Changing a minibinder against an Ead/Ea22-like protein

The starting design was a 93-residue minibinder modelled against an Ead/Ea22-like family protein from Enterobacteriaceae. All structures and binding effects described here were computed, not measured.

Target sequence: MSNINKQALNQEKIEWLNKLADMEYCKSNPGHWLMSLKDTNMLAKLALRSVALLDELEAAEKKAVEMPTFDGYVPHVARELQAAFRIACDNAGINVTAAGKGE

Starting design: DSKIVEFDSERKKKFLRLAKQMKKNGFEFSEASEKFINEIKNGKSILVDVKEILLFIINVIFEVFEQYKKKGKKGFKKTKDAIELLELLLELV

The binder's third helix lay along a largely hydrophobic target surface. At one end, binder L54 met target S50, L53 and L54, and binder K51 formed a salt bridge with target E61. Further along, binder I58, I61, F62 and F65 covered target residues including L9, W16, L20 and L43, while binder Y68 reached a target loop at L34. The fourth helix added contacts from target M35 to R49.

Each variant was built on the baseline, the best design up to that point, and compared with it. Residues belong to the binder unless marked as the target's.

1. E39M ranked about level with the starting design. Neither glutamate nor methionine at this second-helix position kept a steady hold on the target, so the added hydrophobic surface apparently had little to do. The change was dropped.

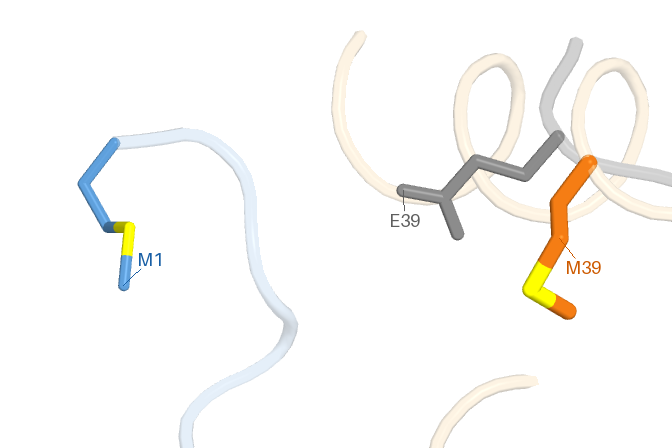
E39M is shown near target M1, with the old side chain gray, the new one orange and the target blue. In every panel, a dashed line is a polar contact in that particular model; some don't hold up in repeat predictions, and the text doesn't count them.

2. E39K/F62L/K73L was predicted to bind more weakly and was set aside. F62 had spanned target L9, K13, W16 and L17, whereas the smaller leucine reached only target K13. Position 39 stayed off the interface and position 73 still met target L34. Loss of the ring was thus a plausible cause, although it was not isolated.

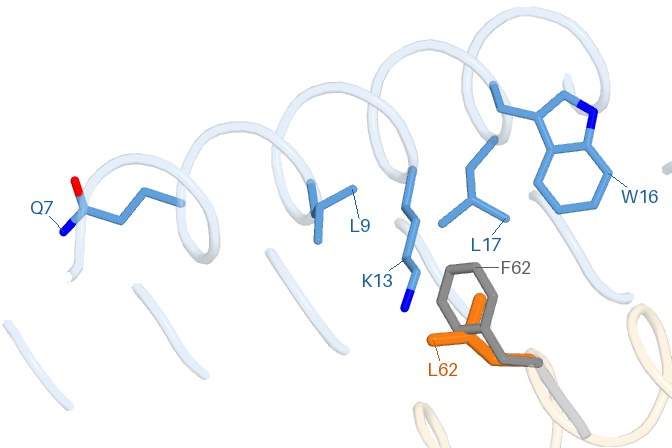
F62L is shown with target L9, K13, W16 and L17.

3. K51R/I61V/F65Y/T79P ranked higher and became the baseline. Y65 kept the old ring's contacts, added target W33 and hydrogen-bonded to the backbone of target T40 and A44. R51 preserved the salt bridge, V61 gave up target L46, and P79 stayed against target M35. Elsewhere, I57 reached target S50 and K80 paired with target D39. The gain could not be assigned to any one change.

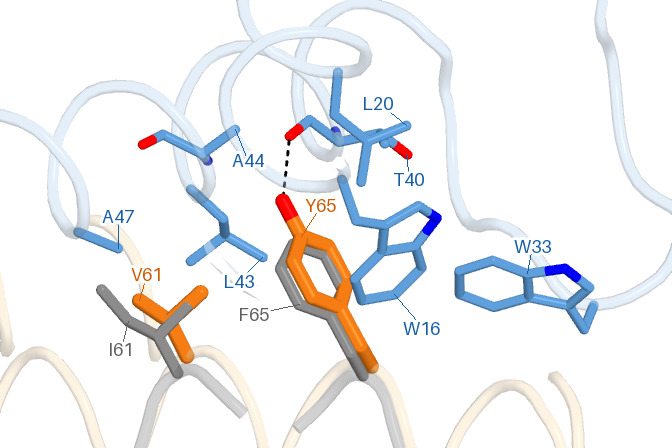
F65Y and I61V appear among target W16, W33, T40, L43, A44 and A47.

4. L55I left predicted binding essentially unchanged and was not kept. Leucine had leaned on target L54, and isoleucine, which branches closer to the backbone, met target I4 instead. This looked like an even trade of hydrophobic contacts.

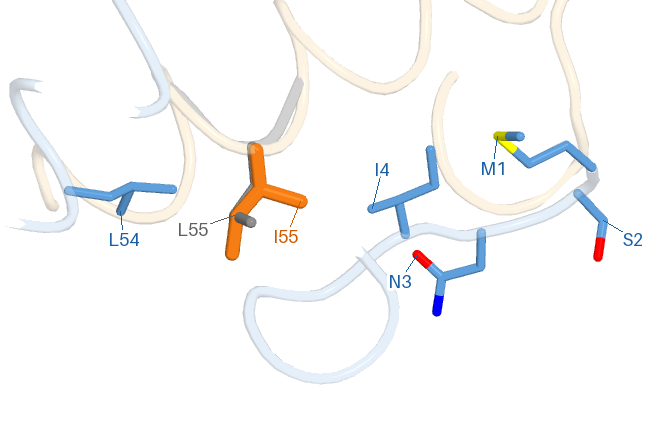
L55I is shown with target residues including I4 and L54.

5. With Y68D, the modelled interaction got stronger, and the change was carried forward. Tyrosine had rested against target L34 and M35. Aspartate kept those neighbours and hydrogen-bonded to their backbone, while main-chain hydrogen bonds joined D68 to target L34 and K70 to target H32. K70 also settled against target W33 and L34. A short carboxylate can accept hydrogen bonds from exposed backbone amides, which probably suited this loop better than a bulky ring.

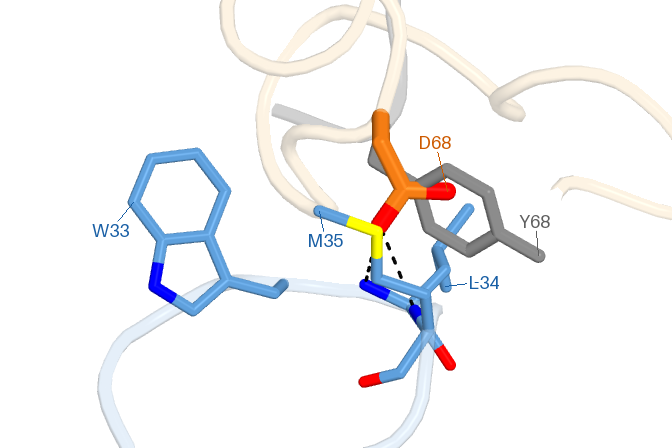
Y68D is shown beside target W33, L34 and M35.

6. K3E/K35R/K70L had no clear predicted effect, so the baseline stood. E3 met target L57 and R35 met target N3, but L70 lost the lysine's contacts with target H32, W33 and L34. Either those loop contacts mattered little or the gains elsewhere offset them.

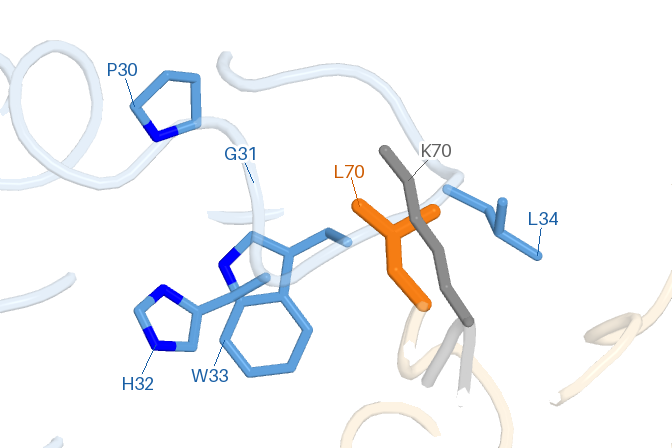
K70L appears with the target stretch from P30 to L34.

7. D1H/F36I/F62L/G75D ranked about the same and was not adopted. L62 exchanged target L9, K13 and L17 for target A8, and the other changed residues at most grazed the target. Contacts shifted elsewhere too, with V50 reaching target L57 and P79 reaching target D39. This qualified variant 2: losing the ring at position 62 did not always bring a net penalty.

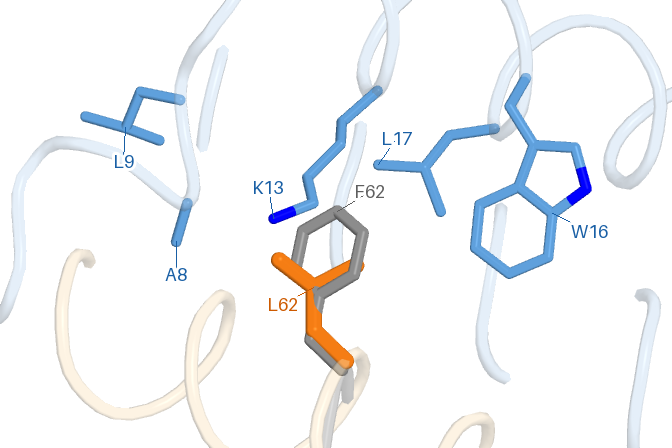
F62L is shown with target A8, L9, K13, W16 and L17.

8. For L18I/S33T/V50P/D68Y, the predicted effect was negative, and the baseline remained. Positions 18 and 33 lay off the interface, and P50 touched target L57. The restored tyrosine still met target L34 and M35 but lacked the aspartate's hydrogen bonds. This reversal of variant 5 was the likeliest cause, though proline in a helix might also have contributed.

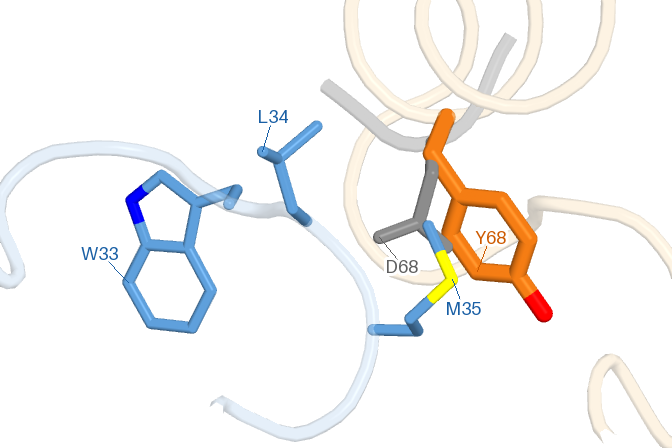
D68Y is shown beside target W33, L34 and M35.

9. R51A/L54W/K70L/K80N ranked far lower and was discarded. A51 and N80 lost the salt bridges to target E61 and D39, respectively, and L70 let go of the target loop. W54 kept the leucine's partners and added target L57, but a wider reach need not mean a better fit. Lost charge pairing and the bulk of tryptophan were both possible causes.

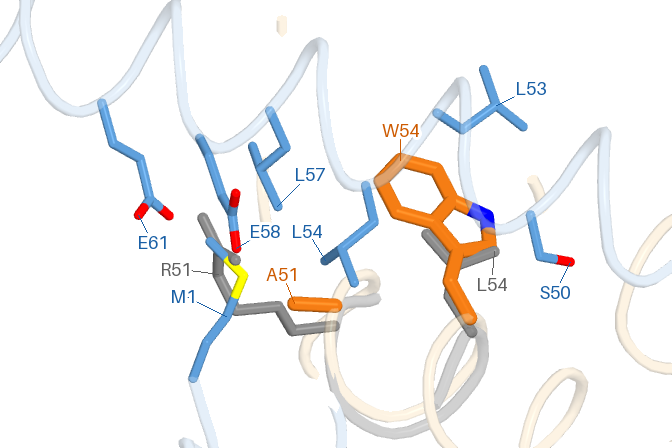
L54W and R51A appear with target S50, L53, L54, L57 and E61.

10. F56M/N59V/K80Q/E87R was predicted to bind about as well as the baseline, which was retained. V59 still met target I4, and R87 still met target L46 despite the charge reversal. M56 made no lasting contact. Q80 lost the salt bridge to target D39, suggesting that this pair was dispensable and unlikely by itself to explain variant 9.

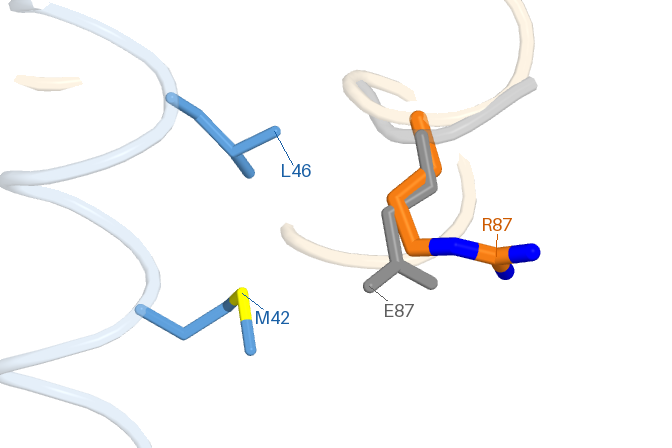
E87R is shown near target M42 and L46.

11. N25D/Y65F/D68K weakened the modelled interaction and was not kept. Position 25 was off the interface. F65 remained well surrounded but could not hydrogen-bond to target T40 and A44. K68 retained only target M35, losing its backbone bonds, and K70 lost loop contacts too. A lysine side chain cannot accept hydrogen bonds as aspartate does, which could explain the decline, but this variant did not separate positions 65 and 68.

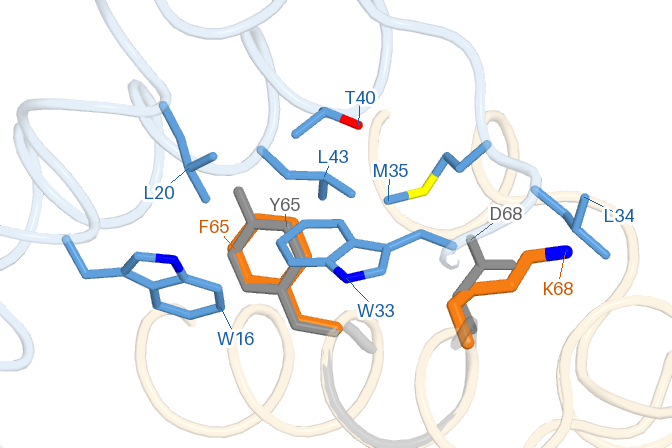
Y65F and D68K appear among target W16, W33, L34, M35, T40 and L43.

12. D1S/K69L/K73R was predicted to bind more tightly and became the baseline. S1 and R73 had no persistent target partners, whereas L69 kept target W33 and added target W16. Leucine offers a nonpolar surface to these tryptophans, making it the most plausible contributor. The gain came despite loss of the main-chain bonds from D68 and K70; the D68 side chain still bonded to the target backbone.

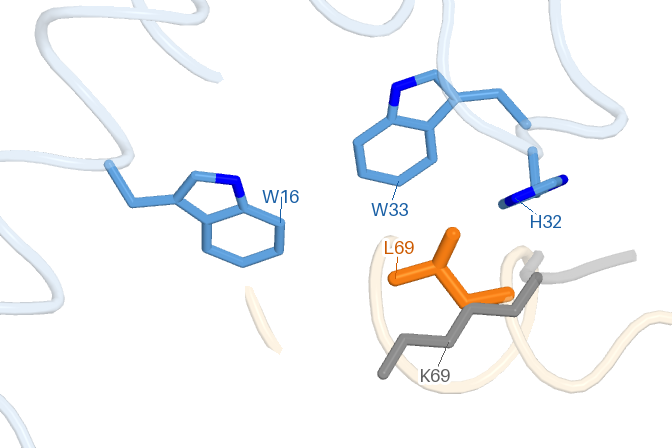
K69L is shown with target W16, H32 and W33.

13. The predicted effect of L54D/F62Y/D68V/L90Y was strongly negative, and it was dropped. D54 hydrogen-bonded to target S50 but lost target L53 and put a charge beside leucines. V68 gave up the bonds to the target loop, and Y62 touched only target K13. Y90 gained a hydrogen bond to target R49. The new polar contacts apparently could not repay the losses, among which positions 54 and 68 were reasonable suspects.

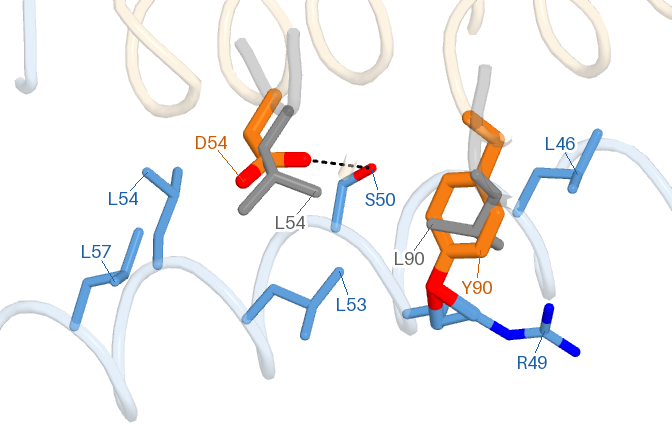
L54D and L90Y appear with target R49, S50, L53 and L54.

14. E52I/Y65T/K71R was predicted to bind much more weakly, leaving the baseline in place. Y65 had filled the space among target W16, L20, W33, M35, T40 and L43. The small threonine only brushed this pocket and lost the backbone hydrogen bonds. Since I52 stayed off the target and R71 gained target L34, the emptied pocket was the probable cause.

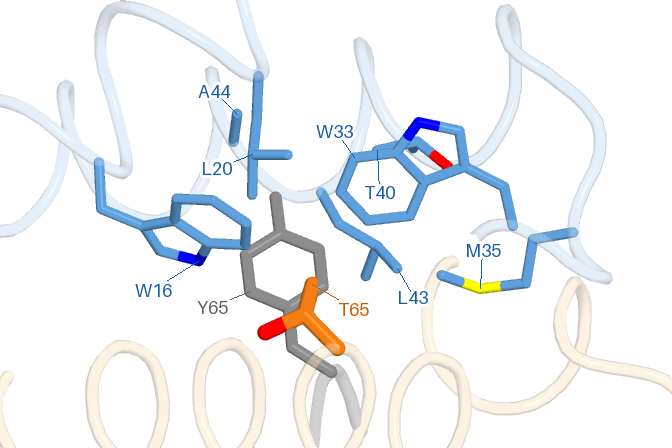
Y65T is shown among target W16, L20, W33, M35, T40, L43 and A44.

15. E39D/E52Q/I58T/I83F ranked lower and was set aside. D39 remained off the interface, Q52 bonded to the backbone of target I4, and F83 added target L46. However, T58 traded target S50 and V51 for target A47, and K80 lost its salt bridge. A hydroxyl in the hydrophobic middle of the interface may have been costly, as may the larger residue at position 83.

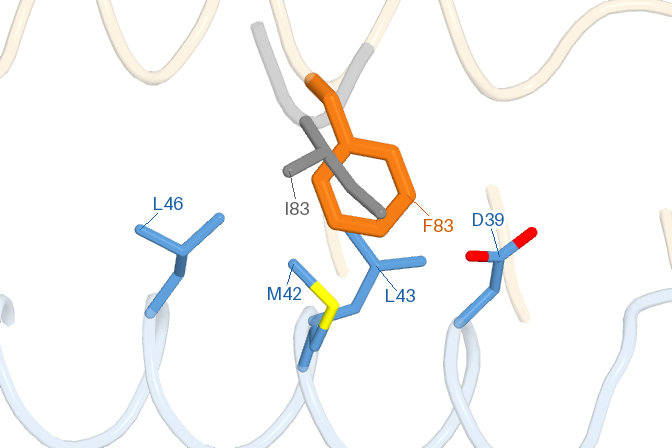
I83F is shown with target D39, M42, L43 and L46.

16. F62Y made little difference to the ranking and was not carried forward. Tyrosine kept target K13 and L17, lost target L9 and W16, and hydrogen-bonded to the backbone of target A8. The exchange seemed balanced, so this change alone was unlikely to account for variant 13.

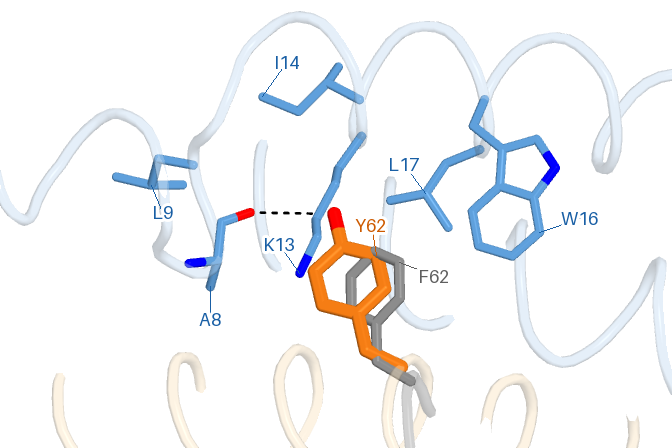
F62Y appears with target A8, L9, K13, W16 and L17.

17. With E39S/E52I/L69I, the modelled interaction held steady, as did the baseline. S39 and I52 had little or no target contact. I69 kept target W33 but lost target W16, suggesting that reaching both tryptophans was not essential to the gain in variant 12.

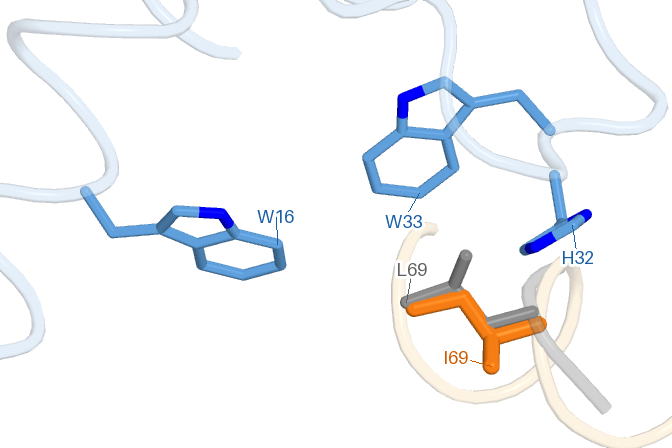
L69I is shown with target W16, H32 and W33.

18. Y65F alone was neutral in the prediction, and tyrosine stayed. Phenylalanine occupied the same pocket without the hydrogen bonds to target T40 and A44. Read alongside variant 14, this suggested that the ring mattered much more than its hydroxyl. It also pointed to D68K in variant 11, and warned against crediting those bonds for variant 3.

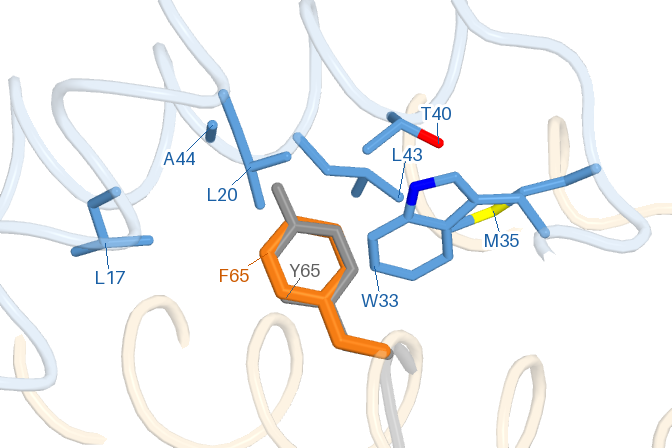
Y65F appears among target L20, W33, M35, T40, L43 and A44.

19. L90M ranked on a par with the baseline and was not adopted. The flexible methionine kept target R49 and also reached target L46 and S50. The contacts did not explain why this brought no benefit.

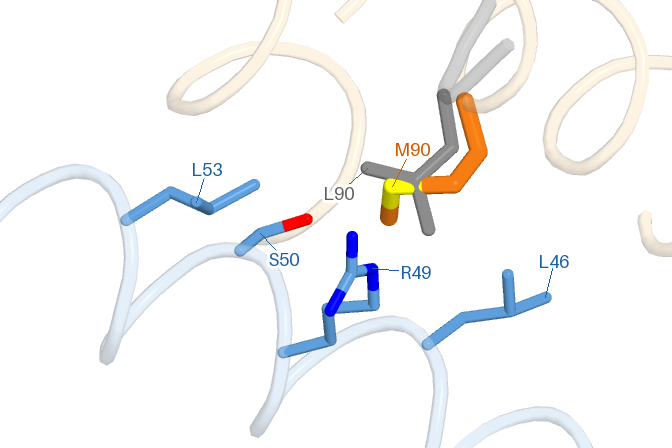
L90M is shown with target L46, R49, S50 and L53.

The best design overall was variant 12, which carried D1S/K51R/I61V/F65Y/Y68D/K69L/K73R/T79P. It ranked far higher than the starting design, and its interface was predicted with confidence.

Final design: SSKIVEFDSERKKKFLRLAKQMKKNGFEFSEASEKFINEIKNGKSILVDVREILLFIINVVFEVYEQDLKKGRKGFKKPKDAIELLELLLELV

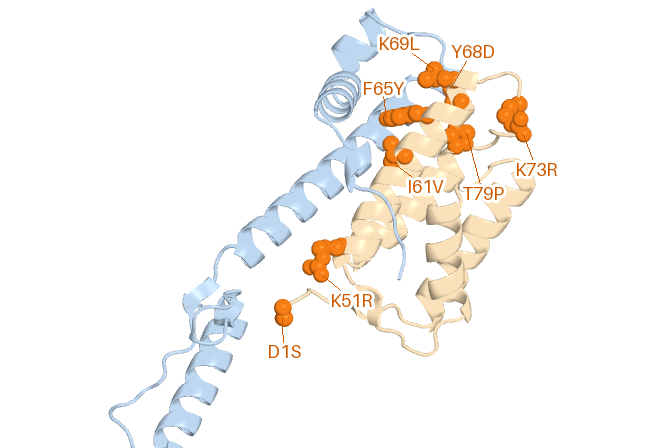
The final complex is shown with the target pale blue, the binder pale orange and side chains that differ from the start as orange spheres.

For this target, the predictions favored a hydrophobic helix face with a polar anchor at one end. L54, I58, V61, F62 and Y65 formed the core of that face, flanked by P79, I83 and L90. The anchor had the clearest support: aspartate at position 68, bonded to the backbone of target L34 and M35. Position 65 appeared to need an aromatic ring, either tyrosine or phenylalanine. Less directly, the results favored leucine or isoleucine at 69 beside target W33, aliphatic residues at 54 and 58, and a positive charge at 51 near target E61. Position 62 accepted phenylalanine or tyrosine, with mixed results for leucine.

The predictions argued against a small residue at 65 and against tyrosine, lysine or valine at 68. Aspartate or tryptophan at 54 and threonine at 58 also looked best avoided, although each was tested only alongside other changes. Extra contacts at the edges generally brought no predicted gain; the favored designs kept the aromatic pocket filled and the target loop hydrogen-bonded.